# Substitutions in an antibody Fv against chorismate mutase AroH

The target was chorismate mutase AroH from Bacillus subtilis.

Target sequence: MMIRGIRGATTVERDTEEEILQKTKQLLEKIIEENHTKPEDVVQMLLSATPDLHAVFPAKAVRELSGWQYVPVTCMQEMDVTGGLKKCIRVMMTVQTDVPQDQIRHVYLEKVVVLRPDLSLTKNTEL

Starting Fv, numbered sequentially along each chain: VH: QITLKESGPTLVKPTQTLTLTCTFSGFSFFDELLAMSWIRQPPGKALEWLASIYEDDVKFYNPSLKSRLTVTKDTSKNQVVLTMTNMDPVDTATYYCARRNIFGFDYWGQGTLVTVSS VL: DIQMTQSPSSLSTSVGDRVTITCRASQDVSKFLAWYQQKPGKAPKLLIYDVSDLQSGVASRFSGSGSGTDFTFTISSLQPEDVATYFCQQYLDYPLTFGQGTKLEIK

Predicted structure:
């Protein structure tokens, strides 16, 4: 039994409650699917948003996940530094698992995929 | 304050290898959502992207130049290095170091003019 | 590779005039388009990203619109300090590519 970090990021087009919750939920669901994550195995979840997002705590999206009510979740603001990113939501999920570190499937959605096409879950198998 | 500065030779002979160093400050290159990049501009012509490198050492190269380009980094020195082999007079250009995020190139160095001639 | 074509290649107009520059992509780039300003002897400066979003510190007289393959950059009222060359750039796909530029001058 090992402790591993699972990272993810996504973006929104608008600072609205609806879009922030939708994109956060999609990100979490994809992480769960790709890593076969069970809520019982999650030590904690940290969610961050860039300072330009004000409409809602992304952590509220966890309430839409059946069985996740006991997982501790904290929202943070990404540091508001010069040249910092905008419109971005990030997750760090700490899990108990037997999966080796190099086999953890980190998940990047929306505009983040365009920056890192090497991390696309469908394209990296084509040589 | 974020700064990027290119350094290296300003005159190179045909067939020689060009090595340029970008030294940056004012931000940490540990964010997986940033890339350091090299872009050139021949006098009076369009910008041409050359290469990008990420903190986890993932690299992308312009495919038309890929066989001639190598990009590396030294995070302890806040440096990114471009090597371009077999220089030709058509490679005469201003070479820029630039930072890429998910929204484009938000910070640029001042550029360094590299002239390739006999 | 995605080619970016700008129009016009140069433009001369008066202070206070509205300036319009167009950019066409050879393929659909969705909203992954930026505009840069480059003054003589200087590096490019990012003005607009995501077609229409102003970079921090950029004057509100600059704007952008469009989607897919056809994009427009506008200066609502030209100022003397706006004399520069303007470039569009797609960032949907590698290799990243730029328009050839539009040189803007004041009469």
């Amino acid at each position: 039994m090992m402790i591993r970090g699972i990272r993810g990021a996504t973006t929104v087009e608008r600072d609205t409650e609806e879009e922030i919750l939708q994109k956060t939920k999609q990100l979490l669901e994809k992480i769960i699917e790709e890593n076969h994550t069970k809520p019982e195995d999650v030590v904690q979840m940290l969610l961050s948003a860039t300072p330009d997002l004000h409409a809602v705590f992304p952590a509220k999206a966890v309430r839409e996940l059946s069985g996740w009510q006991y997982v501790p979740v904290t929202c943070m603001q990404e540091m508001d530094v010069t040249g910092g990113l905008k419109k971005c939501i990030r997750v760090m999920m700490t899990v108990q698992t037997d999966v080796p570190q190099d086999q953890i499937r980190h998940v990047y959605l929306e505009k983040v995929v365009v920056l890192r096409p090497d991390l696309s879950l469908t394209k990296n198998t084509e040589l | 304050q974020i700064t990027l500065k290119e350094s290296g030779p300003t005159l190179v002979k045909p067939t020689q290898t060009l090595t340029l160093t970008c030294t940056f400050s004012g931000f940490s290159f540990f964010d997986e959502l940033l890339a350091m990049s090299w872009i050139r501009q021949p006098p009076g012509k369009a910008l041409e992207w050359l290469a990008s490198i990420y903190e986890d050492d993932v690299k992308f190269y312009n495919p038309s130049l890929k066989s001639r380009l190598t990009v590396t980094k030294d995070t302890s020195k806040n440096q990114v290095v471009l090597t371009m082999t077999n220089m030709d007079p058509v490679d005469t250009a201003t070479y820029y170091c630039a930072r890429r995020n998910i929204f484009g190139f938000d910070y640029w160095g001042q550029g360094t003019l590299v002239t390739v001639s006999s | 590779d995605i080619q970016m074509t700008q129009s016009p290649s140069s433009l001369s107009t008066s202070v206070g005039d509205r300036v319009t520059i167009t950019c066409r992509a050879s393929q659909d780039v969705s909203k992954f388009l930026a505009w840069y300003q480059q003054k003589p002897g200087k590096a490019p400066k990012l003005l607009i990203y995501d077609v229409s979003d102003l970079q921090s510190g950029v004057a509100s007289r600059f704007s952008g619109s469009g989607s897919g393959t056809d994009f427009t950059f506008t200066i609502s009222s030209l100022q003397p300090e706006d004399v520069a060359t303007y470039f569009c750039q797609q960032y949907l796909d590698y290799p990243l590519t730029f328009g050839q530029g539009t040189k803007l001058e004041i009469k």

All structures and effects on binding were computed rather than measured, and are at best plausible estimates.

## Step 1: heavy-chain I102L and light-chain F32Y

Heavy-chain Ile102 lay against target Leu85 and Leu115, and light-chain Phe32 against target Lys111 and Val114. The two substitutions made for a better predicted binder and were carried forward.

Leu102 additionally reached target Lys111 and Val112, while Tyr32 kept the same partners. Leucine, branching farther from the backbone, may have fitted this largely nonpolar pocket better, although neither substitution was tested alone.

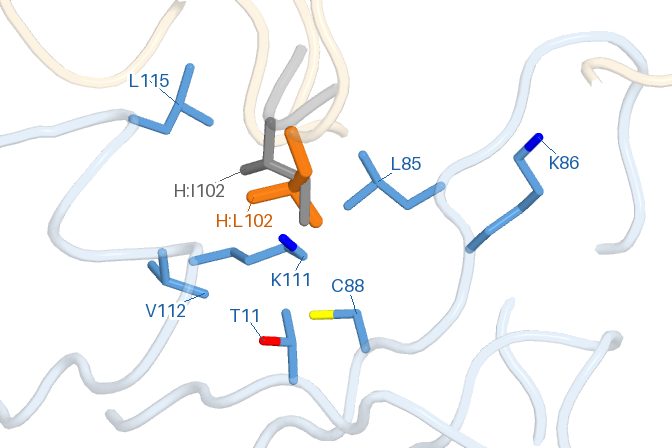
Heavy-chain I102L among target Leu85, Lys111, Val112 and Leu115, with the old side chain gray, the new one orange and target residues blue. The close-ups each come from a single predicted structure, whose polar contacts are dashed; a bond that most other predictions lack is treated as absent in the text.

## Step 2: heavy-chain Y54T and L102M, light-chain Q55Y

Heavy-chain Tyr54 contacted target Leu115 and Arg116 and hydrogen-bonded to the Leu115 backbone. Heavy-chain Leu102 occupied the pocket, and light-chain Gln55 grazed target Lys86. Predicted affinity fell below that of the best design so far.

Met102 added target Thr11 and Cys88, but Thr54 retained only Arg116 and Tyr55 found no lasting partner. Losing the ring against Leu115 may have outweighed the fuller pocket.

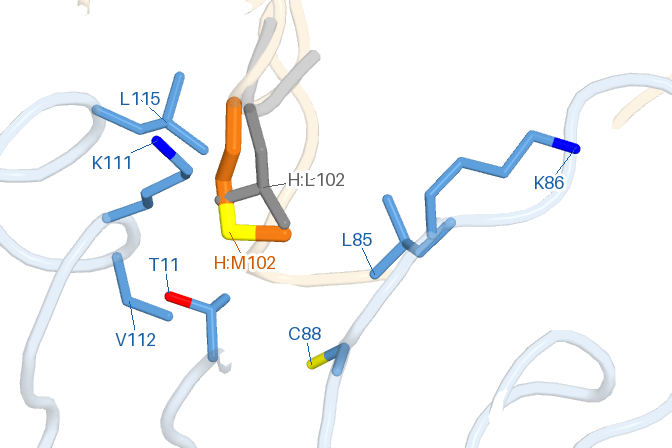
Heavy-chain L102M with target Thr11, Leu85, Cys88 and Leu115.

## Step 3: heavy-chain F103D, light-chain K31I and Q55D

Heavy-chain Phe103 rested on target Lys86, Lys87 and Lys111, while light-chain Lys31 and Gln55 brushed target Glu13 and Lys86, respectively. With these substitutions, the modelled hold on the target loosened slightly.

Asp103 formed salt bridges with Lys86 and Lys111, Asp55 also paired with Lys86, and Ile31 remained peripheral. Exposed charge pairs often barely repay the cost of shedding water, which may explain the lack of benefit.

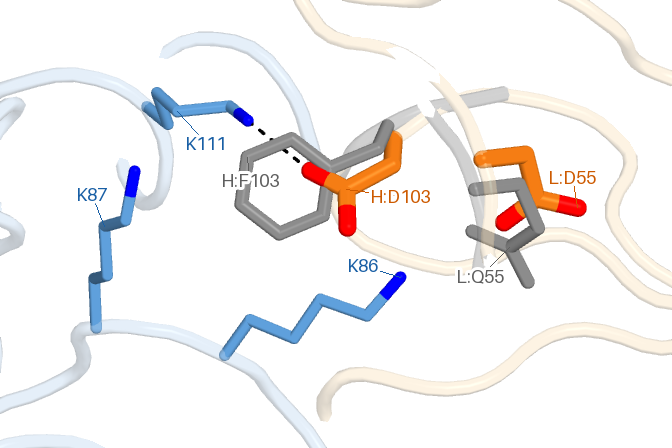
Heavy-chain F103D and light-chain Q55D with target Lys86, Lys87 and Lys111.

## Step 4: heavy-chain F103D, light-chain V29I and Q55E

Heavy-chain Phe103 and light-chain Gln55 were again replaced beside the target lysines, along with light-chain Val29, which had no stable target contact. The variant was predicted to bind about equally well and was not kept.

Asp103 paired with target Lys111 and Glu55 with target Lys86. Complementary charge apparently did no more than compensate for the lost aromatic packing.

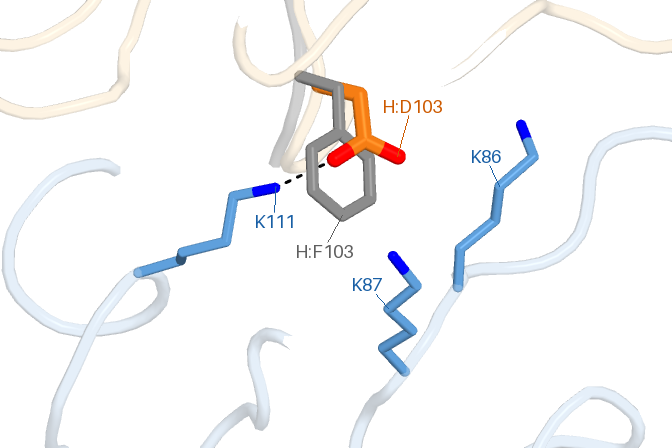
Heavy-chain F103D beside target Lys86, Lys87 and Lys111.

## Step 5: light-chain K31Y

Light-chain Lys31 made only glancing contact with target Glu13. Tyrosine here made for a worse predicted binder.

Tyr31 lay against target Glu13 and Lys111, and light-chain Tyr94 gained a hydrogen bond to the target Leu115 backbone. These gains did not explain the decline, though losing a positive charge near Glu13 may have contributed.

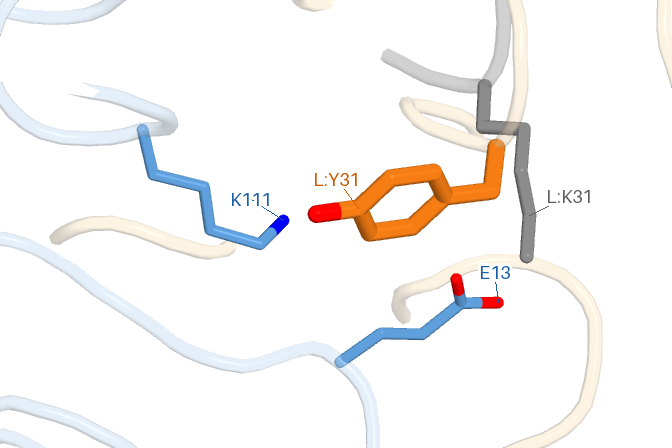
Light-chain K31Y with target Glu13 and Lys111.

## Step 6: heavy-chain E32T and D56W, light-chain Q55I

Heavy-chain Glu32 lightly touched target Arg90, heavy-chain Asp56 formed a salt bridge with target Arg116, and light-chain Gln55 grazed target Lys86. Computed affinity stood far below that of the best design so far.

Thr32 made a backbone hydrogen bond to Arg116, but neither Trp56 nor Ile55 engaged the target, and light-chain Asp53 lost its pairing with target Lys87. Removing acids that faced the target arginines was a plausible cause.

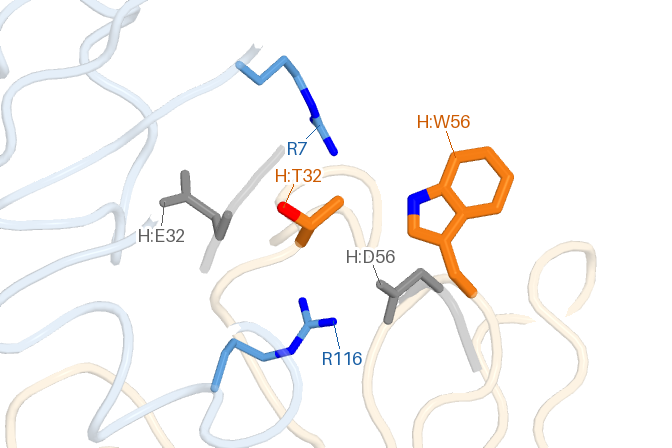
Heavy-chain E32T and D56W with target Arg7 and Arg116, the old binder laid onto the new pose.

## Step 7: heavy-chain Y54F, light-chain V29I and K31Y

Heavy-chain Tyr54 hydrogen-bonded to the target Leu115 backbone. In the light chain, Val29 lacked a target partner and Lys31 brushed target Glu13. With all three replaced, the predicted hold tightened slightly, and this became the best design so far.

Phe54 gave up the hydrogen bond but stayed against target Leu115 and Arg116, while Tyr31 met Glu13 and Ile29 remained off the interface. Because K31Y alone had been unfavorable, one or both of its companions presumably offset or altered its effect.

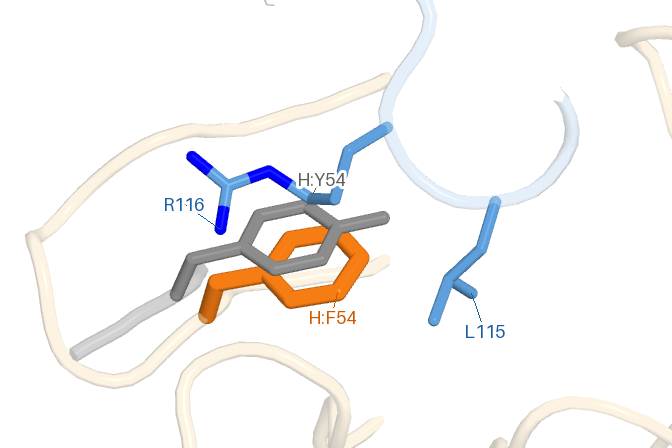
Heavy-chain Y54F with target Leu115 and Arg116.

## Step 8: heavy-chain D56T, light-chain Y32V and Y94F

Heavy-chain Asp56 paired with target Arg116, light-chain Tyr32 covered target Lys111 and Val114, and light-chain Tyr94 hydrogen-bonded to the target Leu115 backbone. The variant was predicted to bind far worse.

It could not be placed reliably on the target, so its contacts were unknown. Removing a charge, a ring and a hydroxyl together probably cost too much, but their shares could not be separated.

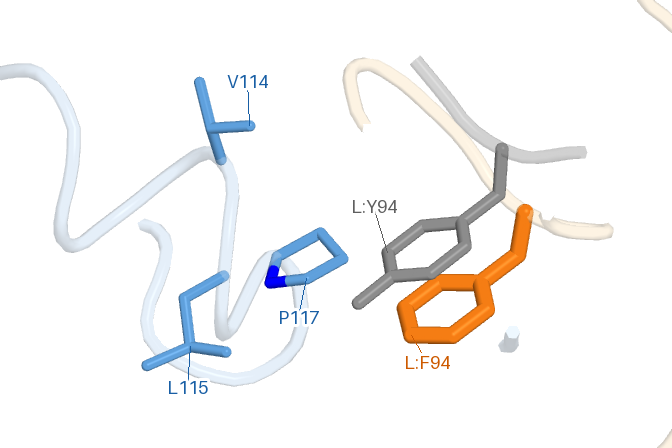
Light-chain Y94F with target Val114, Leu115 and Pro117.

## Step 9: light-chain Y31I

Light-chain Tyr31 leaned on target Glu13. Isoleucine left predicted binding essentially unchanged, and tyrosine was retained.

Ile31 also contacted Glu13, suggesting that this edge position did not require a ring.

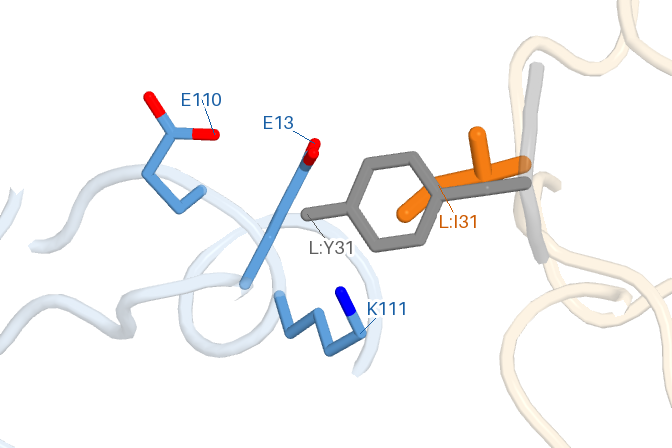
Light-chain Y31I with target Glu13, Glu110 and Lys111.

## Step 10: light-chain D53E

Light-chain Asp53 formed a salt bridge with target Lys87. After the substitution, modelled affinity stood about level with that of the best design so far, so aspartate stayed.

Glu53 preserved the bridge, although light-chain Asp50 lost its own to Lys87. Either length of acid seemed to serve.

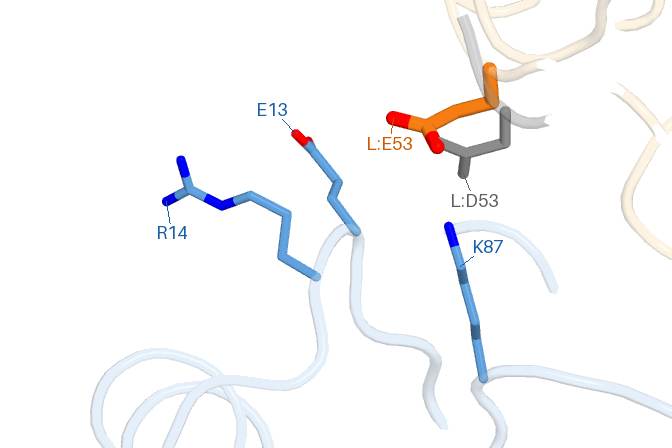
Light-chain D53E with target Glu13, Arg14 and Lys87.

## Step 11: heavy-chain F54Y and R100I, light-chain D53W

Heavy-chain Phe54 and Arg100 both contacted target Leu115, and light-chain Asp53 paired with target Lys87. With these substitutions, the hold on the target was predicted to loosen.

Tyr54 regained its hydrogen bond and Ile100 still met Leu115, but Trp53 only skimmed target Glu13 and Lys87. The lost salt bridge was a likely contributor, though reversing Y54F may also have mattered.

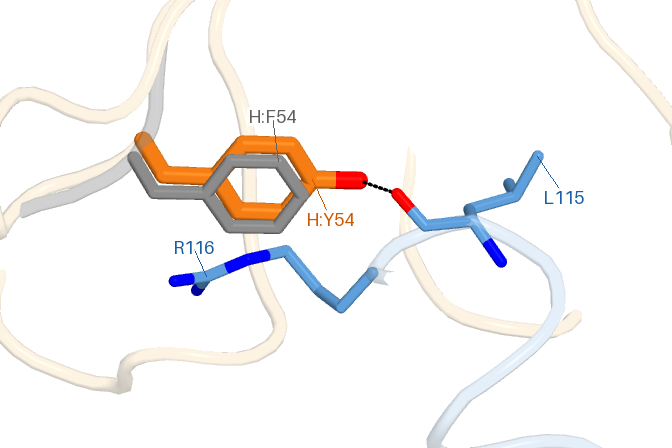
Heavy-chain F54Y with target Leu115 and Arg116.

## Step 12: heavy-chain L33F

Heavy-chain Leu33 sat among target Leu85, Val112 and Leu115. With phenylalanine, the Fv was expected to bind about equally well, and leucine was kept.

Phe33 additionally reached target Ala9, Arg90 and Tyr108. The site appeared to accommodate a larger hydrophobic residue without rewarding the extra contact.

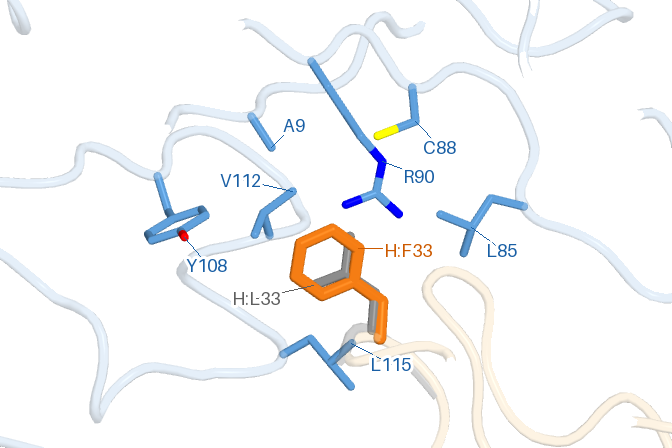
Heavy-chain L33F among target Ala9, Leu85, Arg90, Tyr108, Val112 and Leu115.

## Step 13: heavy-chain F103S, light-chain D93E and L96P

Heavy-chain Phe103 lay across target Lys86, Lys87 and Lys111, whereas light-chain Asp93 and Leu96 had no consistent target partners. The substitutions made for a better predicted binder and were carried forward.

Ser103 hydrogen-bonded to Lys111, Glu93 just reached target Val114, and Pro96 stayed off the interface. Light-chain Tyr49 and Tyr94 gained packing against target Lys86 and Leu115, respectively. The smaller serine or a loop reshaped by proline may have let these neighbors settle closer.

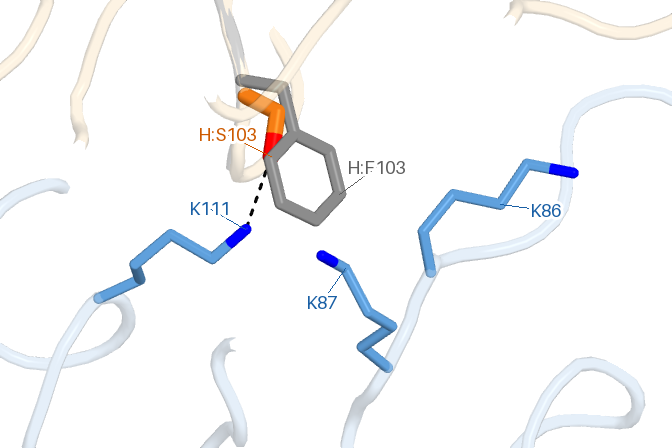
Heavy-chain F103S with target Lys86, Lys87 and Lys111.

## Step 14: heavy-chain L102D, light-chain Y31I and E93K

Heavy-chain Leu102 filled the pocket of target Leu85, Cys88, Lys111, Val112 and Leu115. Light-chain Tyr31 contacted target Glu13 and Lys111, and light-chain Glu93 grazed target Val114. Predicted affinity dropped below that of the best design so far.

Asp102 paired with target Lys86 but no longer contacted Cys88, Val112 or Leu115. Ile31 kept only Glu13, Lys93 had no partner, and heavy-chain Asp31 and Glu32 lost their bridges to target Arg90. A carboxylate was probably ill suited to the nonpolar pocket.

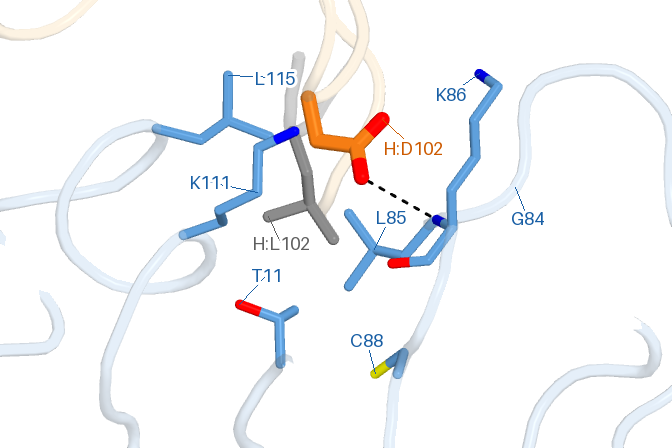
Heavy-chain L102D with target Leu85, Lys86, Cys88, Lys111 and Leu115.

## Step 15: heavy-chain N101V and S103Q, light-chain L92D

In the heavy chain, Asn101 brushed target Leu115 and Ser103 hydrogen-bonded to target Lys111. Light-chain Leu92 skimmed target Val114. The modelled hold stayed about the same, and the substitutions were not adopted.

Val101 met target Leu85, Gln103 exchanged the hydrogen bond for contact with target Lys86, and Asp92 remained marginal. Small gains and losses may have cancelled.

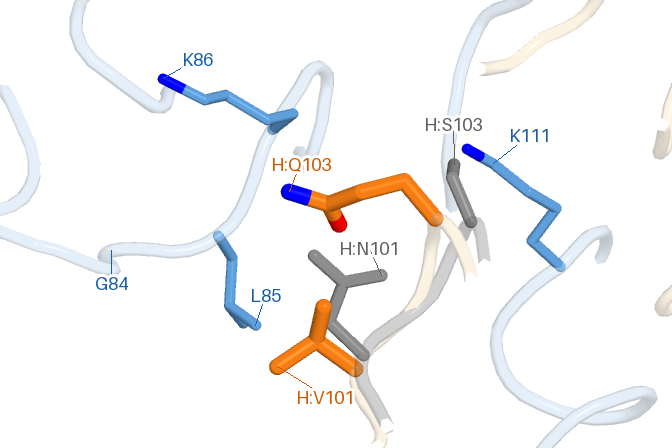
Heavy-chain S103Q and N101V with target Leu85, Lys86 and Lys111.

## Step 16: heavy-chain R100A

Heavy-chain Arg100 rested against target Leu115. With alanine, the Fv was predicted to bind slightly better, and the substitution was kept.

Ala100 made no lasting target contact, but heavy-chain Leu102 gained a backbone hydrogen bond to target Lys111. Removing a bulky, charged side chain may have helped the loop seat itself.

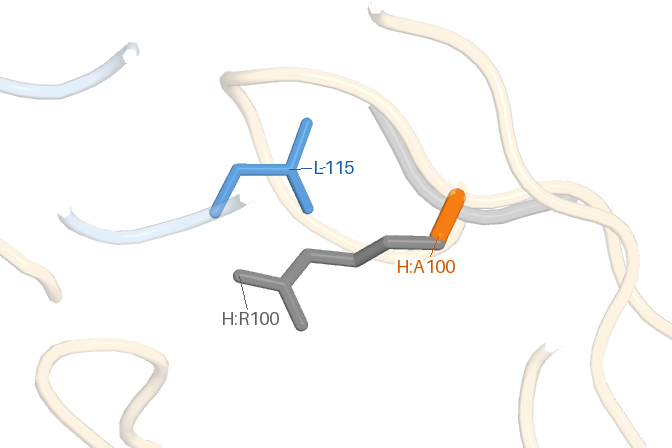
Heavy-chain R100A with target Leu115.

## The resulting design

The best design overall came from step 16: VH: QITLKESGPTLVKPTQTLTLTCTFSGFSFFDELLAMSWIRQPPGKALEWLASIFEDDVKFYNPSLKSRLTVTKDTSKNQVVLTMTNMDPVDTATYYCARANLSGFDYWGQGTLVTVSS VL: DIQMTQSPSSLSTSVGDRVTITCRASQDISYYLAWYQQKPGKAPKLLIYDVSDLQSGVASRFSGSGSGTDFTFTISSLQPEDVATYFCQQYLEYPPTFGQGTKLEIK

It carried heavy-chain Y54F, R100A, I102L and F103S, and light-chain V29I, K31Y, F32Y, D93E and L96P. It was predicted to bind far better than the starting Fv, with a confidently modelled interface.

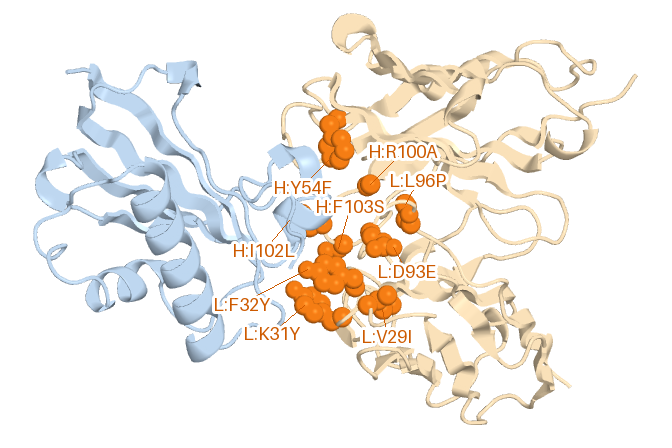
The final complex, with the target pale blue, the binder pale orange and side chains that differ from the start as orange spheres.

## What the predictions favored

The predictions favored a hydrophobic center against target Leu85, Val112 and Leu115, with leucine at heavy-chain 102 and leucine or phenylalanine at heavy-chain 33. Aromatic rings at heavy-chain 54 and light-chain 32 and 94 covered the target stretch from Lys111 to Pro117.

Around this center, the favored design set acids against basic residues: heavy-chain Asp31 and Glu32 at target Arg90, Glu32 also at Arg7, heavy-chain Asp56 at target Arg116, and light-chain Asp50 and Asp53 at target Lys87. Small residues sufficed at heavy-chain 100 and 103, and extra acids near target Lys86 brought no predicted gain.

The changes to avoid, each seen only alongside others, were a charge at heavy-chain 102, loss of the ring at heavy-chain 54 or light-chain 32, and loss of the acid at light-chain 53 or especially heavy-chain 56, which was replaced in both of the largest predicted declines.